# A nanobody against a Beggiatoa DUF3037 protein

This site on the DUF3037 domain-containing protein from Beggiatoa offers a binder little greasy surface. Glutamines, basic side chains and acidic clusters surround a few hydrophobic residues, so a nanobody has to pay for the water it displaces with well-placed hydrogen bonds and matching charges. Every structure and binding outcome here comes from computation, with nothing measured.

Target sequence: MKKIVCQYAVVRFMPMIETEEFINIGVILLAPQQRFFGFKLVTKRVGRIRHMFGKKVRDTYRFARKAILEKELSGFKEILQKYWQENCSDIKASDFAKRQFSEFIRPRETMIRFSESKVILSEDEEKALNEIFQFYVERELK

Starting nanobody: QVQLVESGGGLVQVGGSLRLSCVVSGSDFSKLLVGWYRQAPGKRREMVADITKRGIPNYAGSVKGRFTISRDNAKKTSYLQMNNVKPEDTGVYYCRLNTLDGYWGQGTQVTVSS

Backbone model:
């Protein structure tokens, strides 16, 4: 029986604001009932970025991923983990996580963007993260 | 059908220790966060501690350092070790599986006497 509520968003790379072209590069997922936040980003097979946007943009992606995006996502995860450990109220912890997730994915004028939040039910939030990544990100890479 | 059965409650002296158990059947226990809650007479049920499927514990401030939550996935059991108990720890202790539907046990009474 699927009993875990998961929220997720697709991570998008949009290097050219004028054309609004983008590639899905990752997924982030929140399961507040399990005190879980996780993410996956494409780290290999960036050839599609080069083919779609050129070598310079691919190199910009590699830099932005390592220097900015991974740090931002890991920092967000740490903020949630600290809050969960300091605040044992189930309602407060869930509400905080949902608000922070919504703020984190809000529309931005940067090269890294997020889809709107989507909700699914799952029996395993870590498995769900992997399956959603395969569906939105790896399917596009083939 | 999911069932949670708490045990190990009883009378304990101030400063003493008690270990509660919650045996779970009819669910995929190893994949779920399990929590312990308590309710004192005339008060709302409050969270005491919970533990993720990966074994990461979380505690209410009032019990941190005194209580320890653990789990044994092979036995589908969660434990709450209560040390250095205080009068304010008196109440009915419930375990819960933290899912969309939420499943509760019937509770076990803990009474701390001076």
């Amino acid at each position: 029986m699927k009993k875990i509520v998961c929220q997720y968003a697709v991570v998008r790379f949009m290097p050219m604001i004028e054309t609004e072209e983008f590639i899905n590069i990752g997924v982030i997922l929140l399961a507040p009932q399990q005190r879980f936040f996780g993410f996956k980003l494409v780290t290999k097979r960036v050839g599609r970025i080069r083919h779609m946007f050129g070598k310079k943009v691919r190199d910009t992606y590699r830099f932005a991923r390592k220097a900015i995006l991974e740090k931002e996502l890991s920092g967000f995860k740490e903020i949630l983990q600290k809050y969960w450990q300091e605040n044992c109220s189930d309602i407060k912890a869930s509400d905080f996580a949902k608000r922070q997730f919504s703020e984190f994915i809000r529309p931005r004028e940067t090269m890294i963007r997020f889809s709107e939040s989507k909700v699914i039910l799952s029996e395993d939030e870590e498995k769900a993260l992997n399956e959603i990544f395969q569906f939105y990100v790896e399917r596009e890479l083939k | 059908q999911v069932q949670l059965v708490e045990s190990g409650g009883g009378l304990v002296q101030v400063g003493g220790s008690l270990r509660l158990s919650c045996v779970v059947s009819g669910s995929d226990f190893s994949k779920l966060l399990v929590g312990w809650y308590r309710q004192a007479p005339g008060k709302r049920r409050e969270m005491v501690a919970d533990i993720t499927k990966r074994g990461i514990p979380n505690y209410a401030g009032s019990v941190k350092g005194r209580f320890t939550i653990s789990r044994d996935n092979a036995k589908k059991t969660s434990y709450l070790q209560m040390n250095n108990v205080k009068p304010e720890d008196t109440g009915v202790y419930y375990c819960r599986l933290n899912t969309l539907d939420g499943y509760w046990g019937q509770g076990t009474q803990v009474t701390v006497s001076s």

Positions run sequentially along each chain, without an antibody numbering scheme. At the start, the nanobody's CDR1 rests on target I4, Q34 and R35, while CDR2 pairs its charges with R35 and the acidic stretch from D124 to E126. CDR3 runs along target K3 and Q33 and reaches D90. Each round modifies the working design, meaning the best one so far.

## CDR1 beside Q34 and R35

Round 1 combines K to R at position 31 with L to S at position 33. Binder K31 only grazes target I4, Q34, E123 and D124, whereas L33 lies against Q34 and R35 and hydrogen-bonds to Q34 through its backbone. The pair is predicted to impair binding severely, and no reliable pose emerges. Losing the leucine's packing is a plausible cause, but the two replacements cannot be separated.

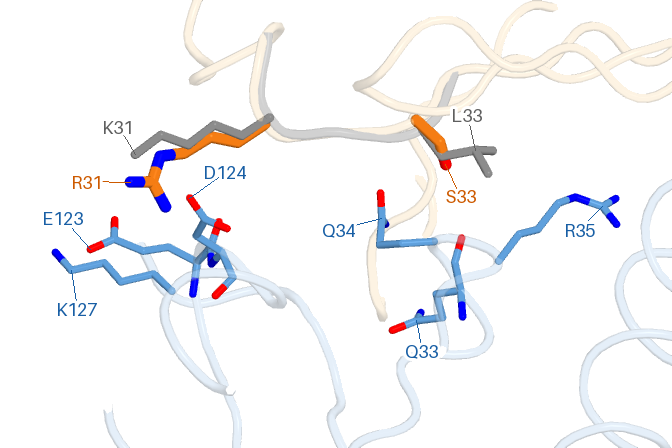
K to R at 31 and L to S at 33, overlaid on the earlier pose near Q34, R35, E123 and D124, with old side chains gray, new ones orange and target residues blue. Only one of the repeated predictions is pictured each time, with dashes for its possible hydrogen bonds; the text goes by what most predictions agree on, which may be fewer bonds.

Round 2 tries L to I at position 33, the same leucine that covers target Q34 and R35. The variant underperforms badly in silico and has no trustworthy placement on the target. Isoleucine keeps the size and hydrophobicity but branches closer to the backbone, which suggests that shape matters here.

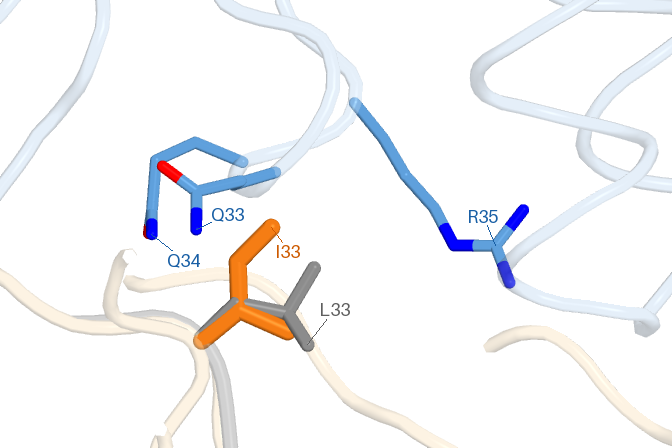
L to I at 33, overlaid on the earlier pose beside target Q33, Q34 and R35.

## CDR2 and CDR3 on either side of CDR1

Round 3 makes N to H at position 58, where the CDR2 asparagine touches target R35. This replacement is predicted to improve binding and enters the working design. H58 keeps R35, extends to W84 and Q85, and hydrogen-bonds to Q85. Its ring probably helps by offering a broader surface that is still polar. Elsewhere, the backbone of binder P57 bonds to Q85, Y37 meets target D90, and K31 forms a salt bridge with D124.

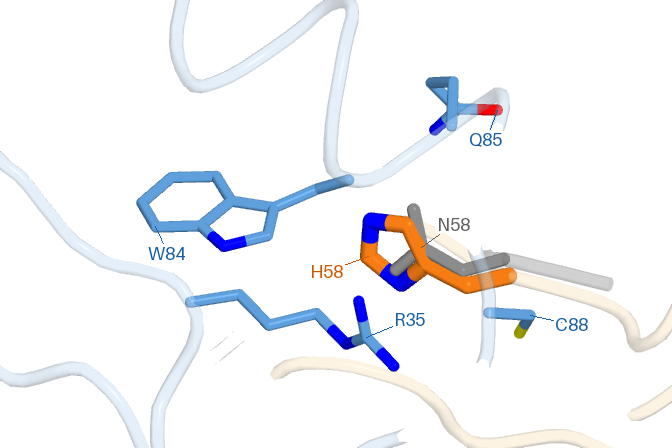
N to H at 58, with target R35, W84, Q85 and C88.

Round 4 brings T to S at position 99. In the working design, this CDR3 threonine leans on target K2 and makes a backbone hydrogen bond to Q33. Serine outperforms it in silico and is carried forward. S99 retains the bond but now rests on K3. Binder V2 and Y103 also leave K2, and K31 switches from D124 to E123. Removing the methyl group may let the loop settle more comfortably.

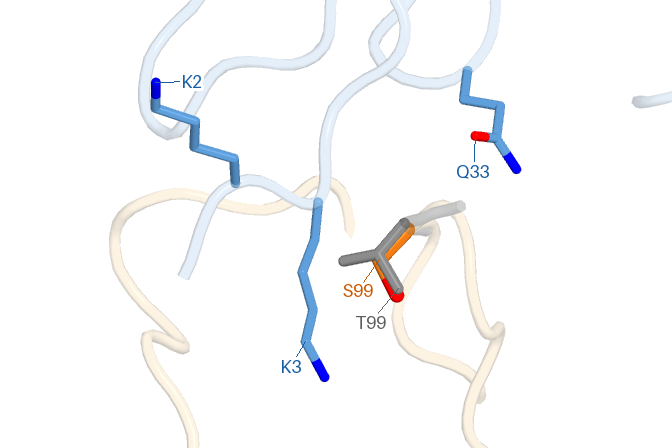
T to S at 99, with target K2, K3 and Q33.

## The loops around I4, Q33 and Q34

In round 5 the replacement is L to Q at position 33, over target Q34 and R35. It is predicted to be very harmful, leaving the pose uncertain. An amide might seem suited to such polar neighbors, but the leucine probably uses the hydrocarbon stems of their side chains, which glutamine would cover less well.

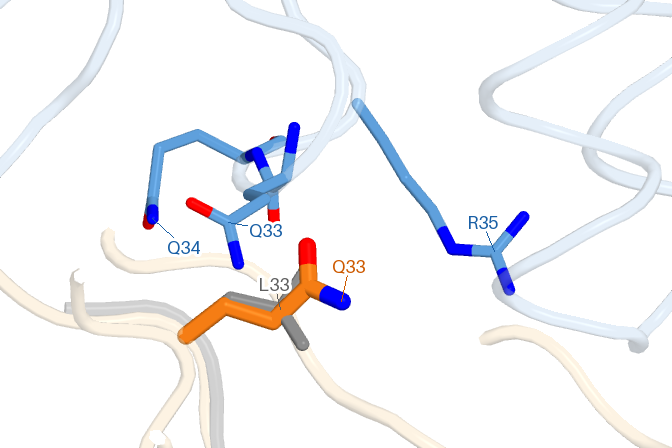
L to Q at 33, overlaid on the earlier pose near target Q33, Q34 and R35.

Round 6 moves one residue along, with L to S at position 32, whose leucine sits against target I4. Predicted binding is sharply impaired, and no dependable complex forms. Serine is likely too short and polar to cover one of the site's few hydrophobic side chains.

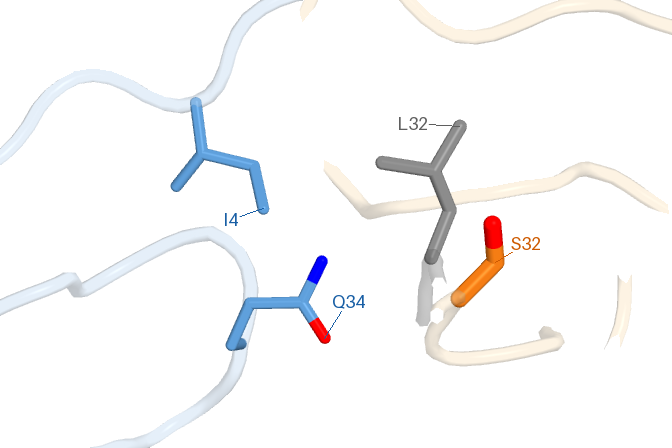
L to S at 32, with target I4 and Q34.

Round 7 tests S to E at position 99, where serine touches target K3 and bonds to Q33. The change is predicted to be harmless but no real gain, so serine stays. E99 preserves both interactions without forming a salt bridge to K3, while binder K31 loses its bridge to E123. The bond to Q33 uses the backbone, which may explain how such a different side chain is accepted.

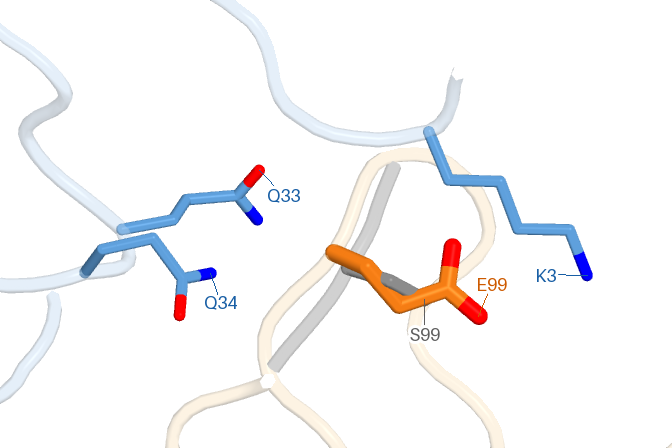
S to E at 99, with target K3, Q33 and Q34.

Round 8 pairs N to L at position 98 with L to W at position 100. Binder N98 lies against target Q33 and hydrogen-bonds to both its backbone and Q34. L100 makes a backbone-to-backbone bond with K3 and touches K3, V5 and L121. Together they underperform by a wide margin in silico, with no convincing pose. Leucine cannot supply the amide's hydrogen bonding and tryptophan may crowd the target's strands, so either could be responsible.

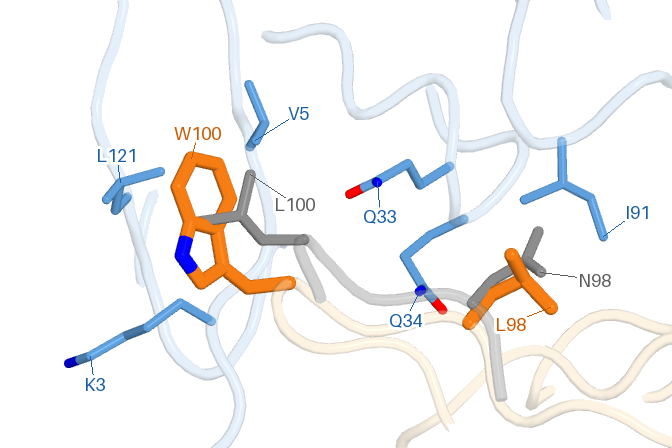
N to L at 98 and L to W at 100, with target K3, V5, Q33, Q34 and L121.

Round 9 puts L to F at position 33, again on target Q34 and R35. The prediction is strongly impaired binding, without a well-defined pose. Since isoleucine, glutamine and phenylalanine each fare poorly on their own, the position appears to need leucine's particular contour as well as its hydrophobicity.

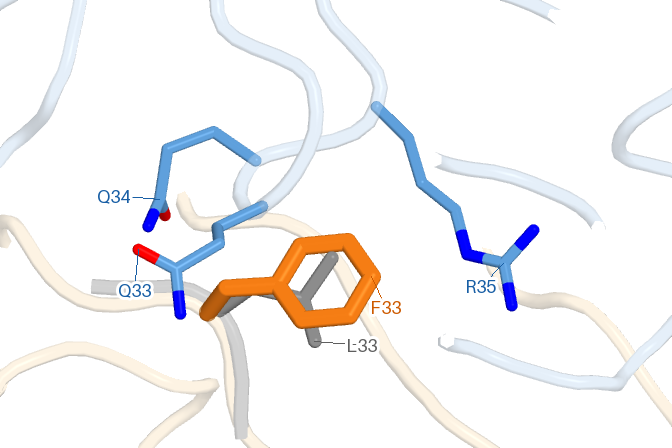
L to F at 33, overlaid on the earlier pose next to target Q33, Q34 and R35.

## The target's N-terminal segment and R35

Round 10 introduces Y to N at position 103, where the CDR3 tyrosine hydrogen-bonds to target K3. This is predicted to be harmful and is set aside. N103 bonds to K2 instead, binder V2, L32 and S99 also come against K2, and the bridge from K31 to E123 disappears. The shorter side chain may be unable to hold the arrangement around K3, and the added K2 contacts apparently do not compensate.

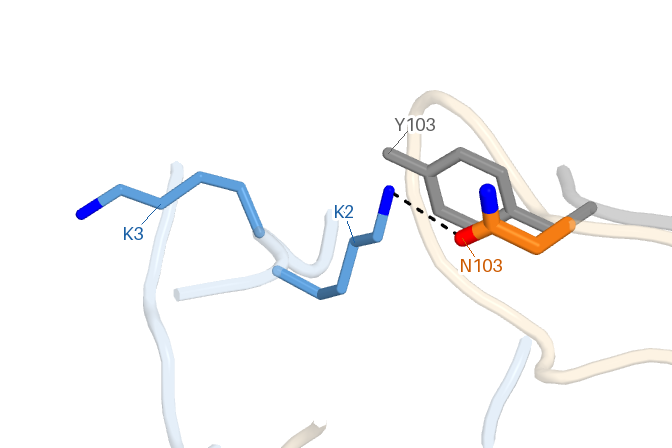
Y to N at 103, with target K2 and K3.

Round 11 joins D to E at position 50 with L to T at position 100. Binder D50 touches target R35 and forms a salt bridge with it, while L100 bonds to the K3 backbone and contacts K3, V5 and L121. The combination outperforms the working design in silico, and both replacements are kept.

E50 maintains the R35 interactions. T100 keeps the backbone bond and packing at K3 but gives up V5 and L121. Binder N98 gains a hydrogen bond to target D90 as Y37 loses its own, and K31 releases E123. Glutamate's longer reach could suit R35, and threonine favors an extended backbone, but neither can be credited alone.

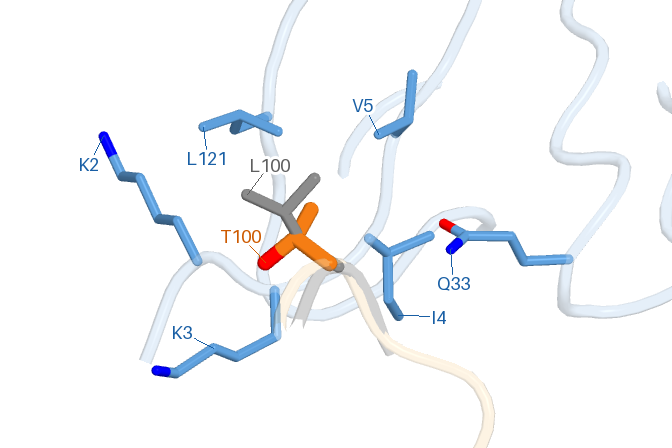
L to T at 100, with target K3, V5, Q33 and L121.

Round 12 applies D to E at position 28 and Y to D at position 59. Both are peripheral: binder D28 brushes target M1, and Y59 skims Q85 and C88. The variant underperforms in silico. E28 lightly touches M1 and K3, D59 stays just in reach of C88, and K31 regains its bridge to E123. These small shifts do not explain the decline or show which replacement causes it.

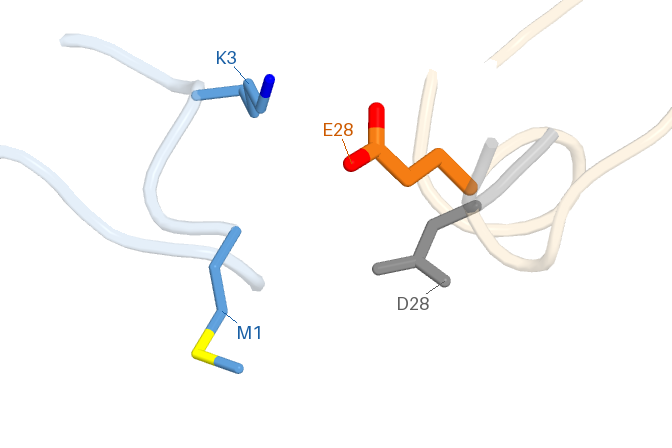
D to E at 28, with target M1 and K3.

## Beside I4, K3 and Q33

Round 13 examines L to Y at position 32, the leucine against target I4. A large loss of binding is predicted, and the nanobody has no reliable position. With small serine and bulky tyrosine both disfavored, a medium-sized aliphatic side chain seems the best fit.

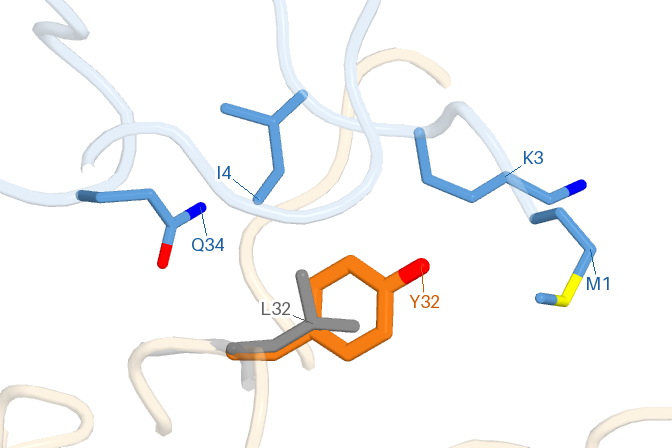
L to Y at 32, overlaid on the earlier pose among target M1, K3, I4 and Q34.

Round 14 makes S to T at position 99, restoring the original residue where serine contacts target K3 and bonds to Q33. It underperforms heavily in silico. T99 still touches K3, but the backbone bond to Q33 is gone. Threonine made that bond in earlier designs, so its branching may be harder to accommodate now that positions 50 and 100 have changed.

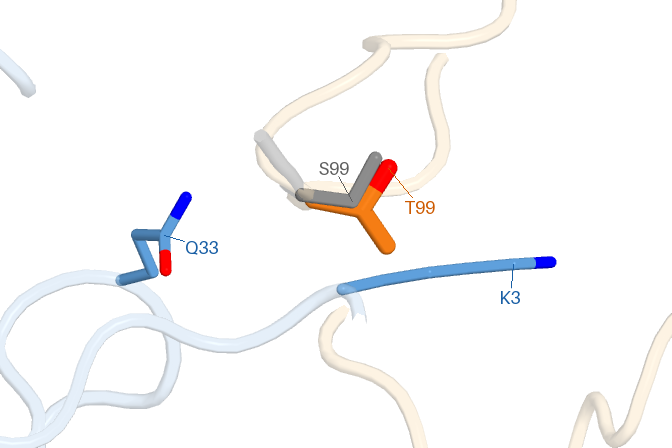
S to T at 99, with target K3 and Q33.

Round 15 takes S to R at position 99, beside the same target K3 and Q33. Arginine is predicted to be very harmful and yields no credible pose. Because glutamate was tolerated earlier, length alone is an unlikely explanation. Repulsion from target K2 and K3, perhaps with added bulk, fits better.

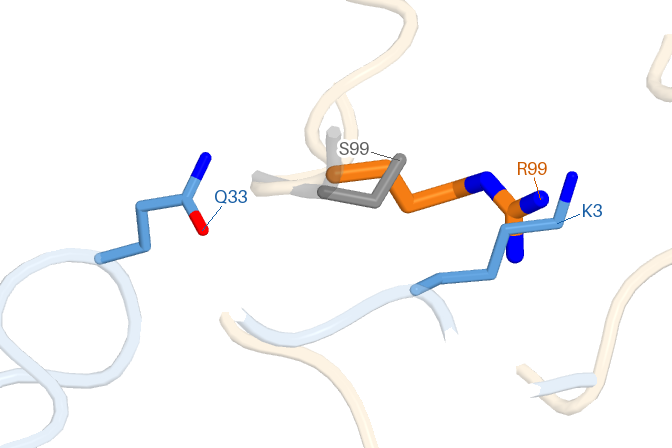
S to R at 99, overlaid on the earlier pose by target K3 and Q33.

## The complete interface

The best design comes from round 11 and carries E50, H58, S99 and T100. It far outperforms the starting nanobody in silico, and its interface is predicted with confidence.

Final nanobody: QVQLVESGGGLVQVGGSLRLSCVVSGSDFSKLLVGWYRQAPGKRREMVAEITKRGIPHYAGSVKGRFTISRDNAKKTSYLQMNNVKPEDTGVYYCRLNSTDGYWGQGTQVTVSS

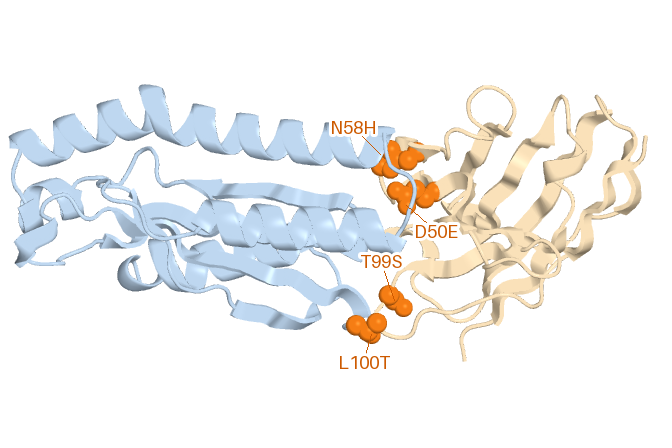
The whole final complex, with the target pale blue, the binder pale orange and side chains that differ from the start shown as orange spheres.

The predictions favor leucine at binder positions 32 and 33, covering target I4 and the Q34–R35 patch. Every variant that alters either is strongly disfavored. In CDR2, they favor histidine at 58 to span R35, W84 and Q85, with an acid at 50 facing R35. Binder K53, R54, R96 and D101 complete the charge pairing with target D124 and E125, E126, D90 and K3 respectively, and M47 rests on C88, though none of these is varied. The salt bridges of binder K31 come and go without tracking the outcome.

In CDR3, the favored designs keep backbone bonds to target K3 and Q33. They have asparagine at 98, serine at 99 (glutamate is tolerated) and tyrosine at 103, while threonine can serve at 100 alongside E50. The predictions argue against branching or positive charge at 99, against pairing leucine at 98 with tryptophan at 100, and against aromatic or polar substitutes for the CDR1 leucines.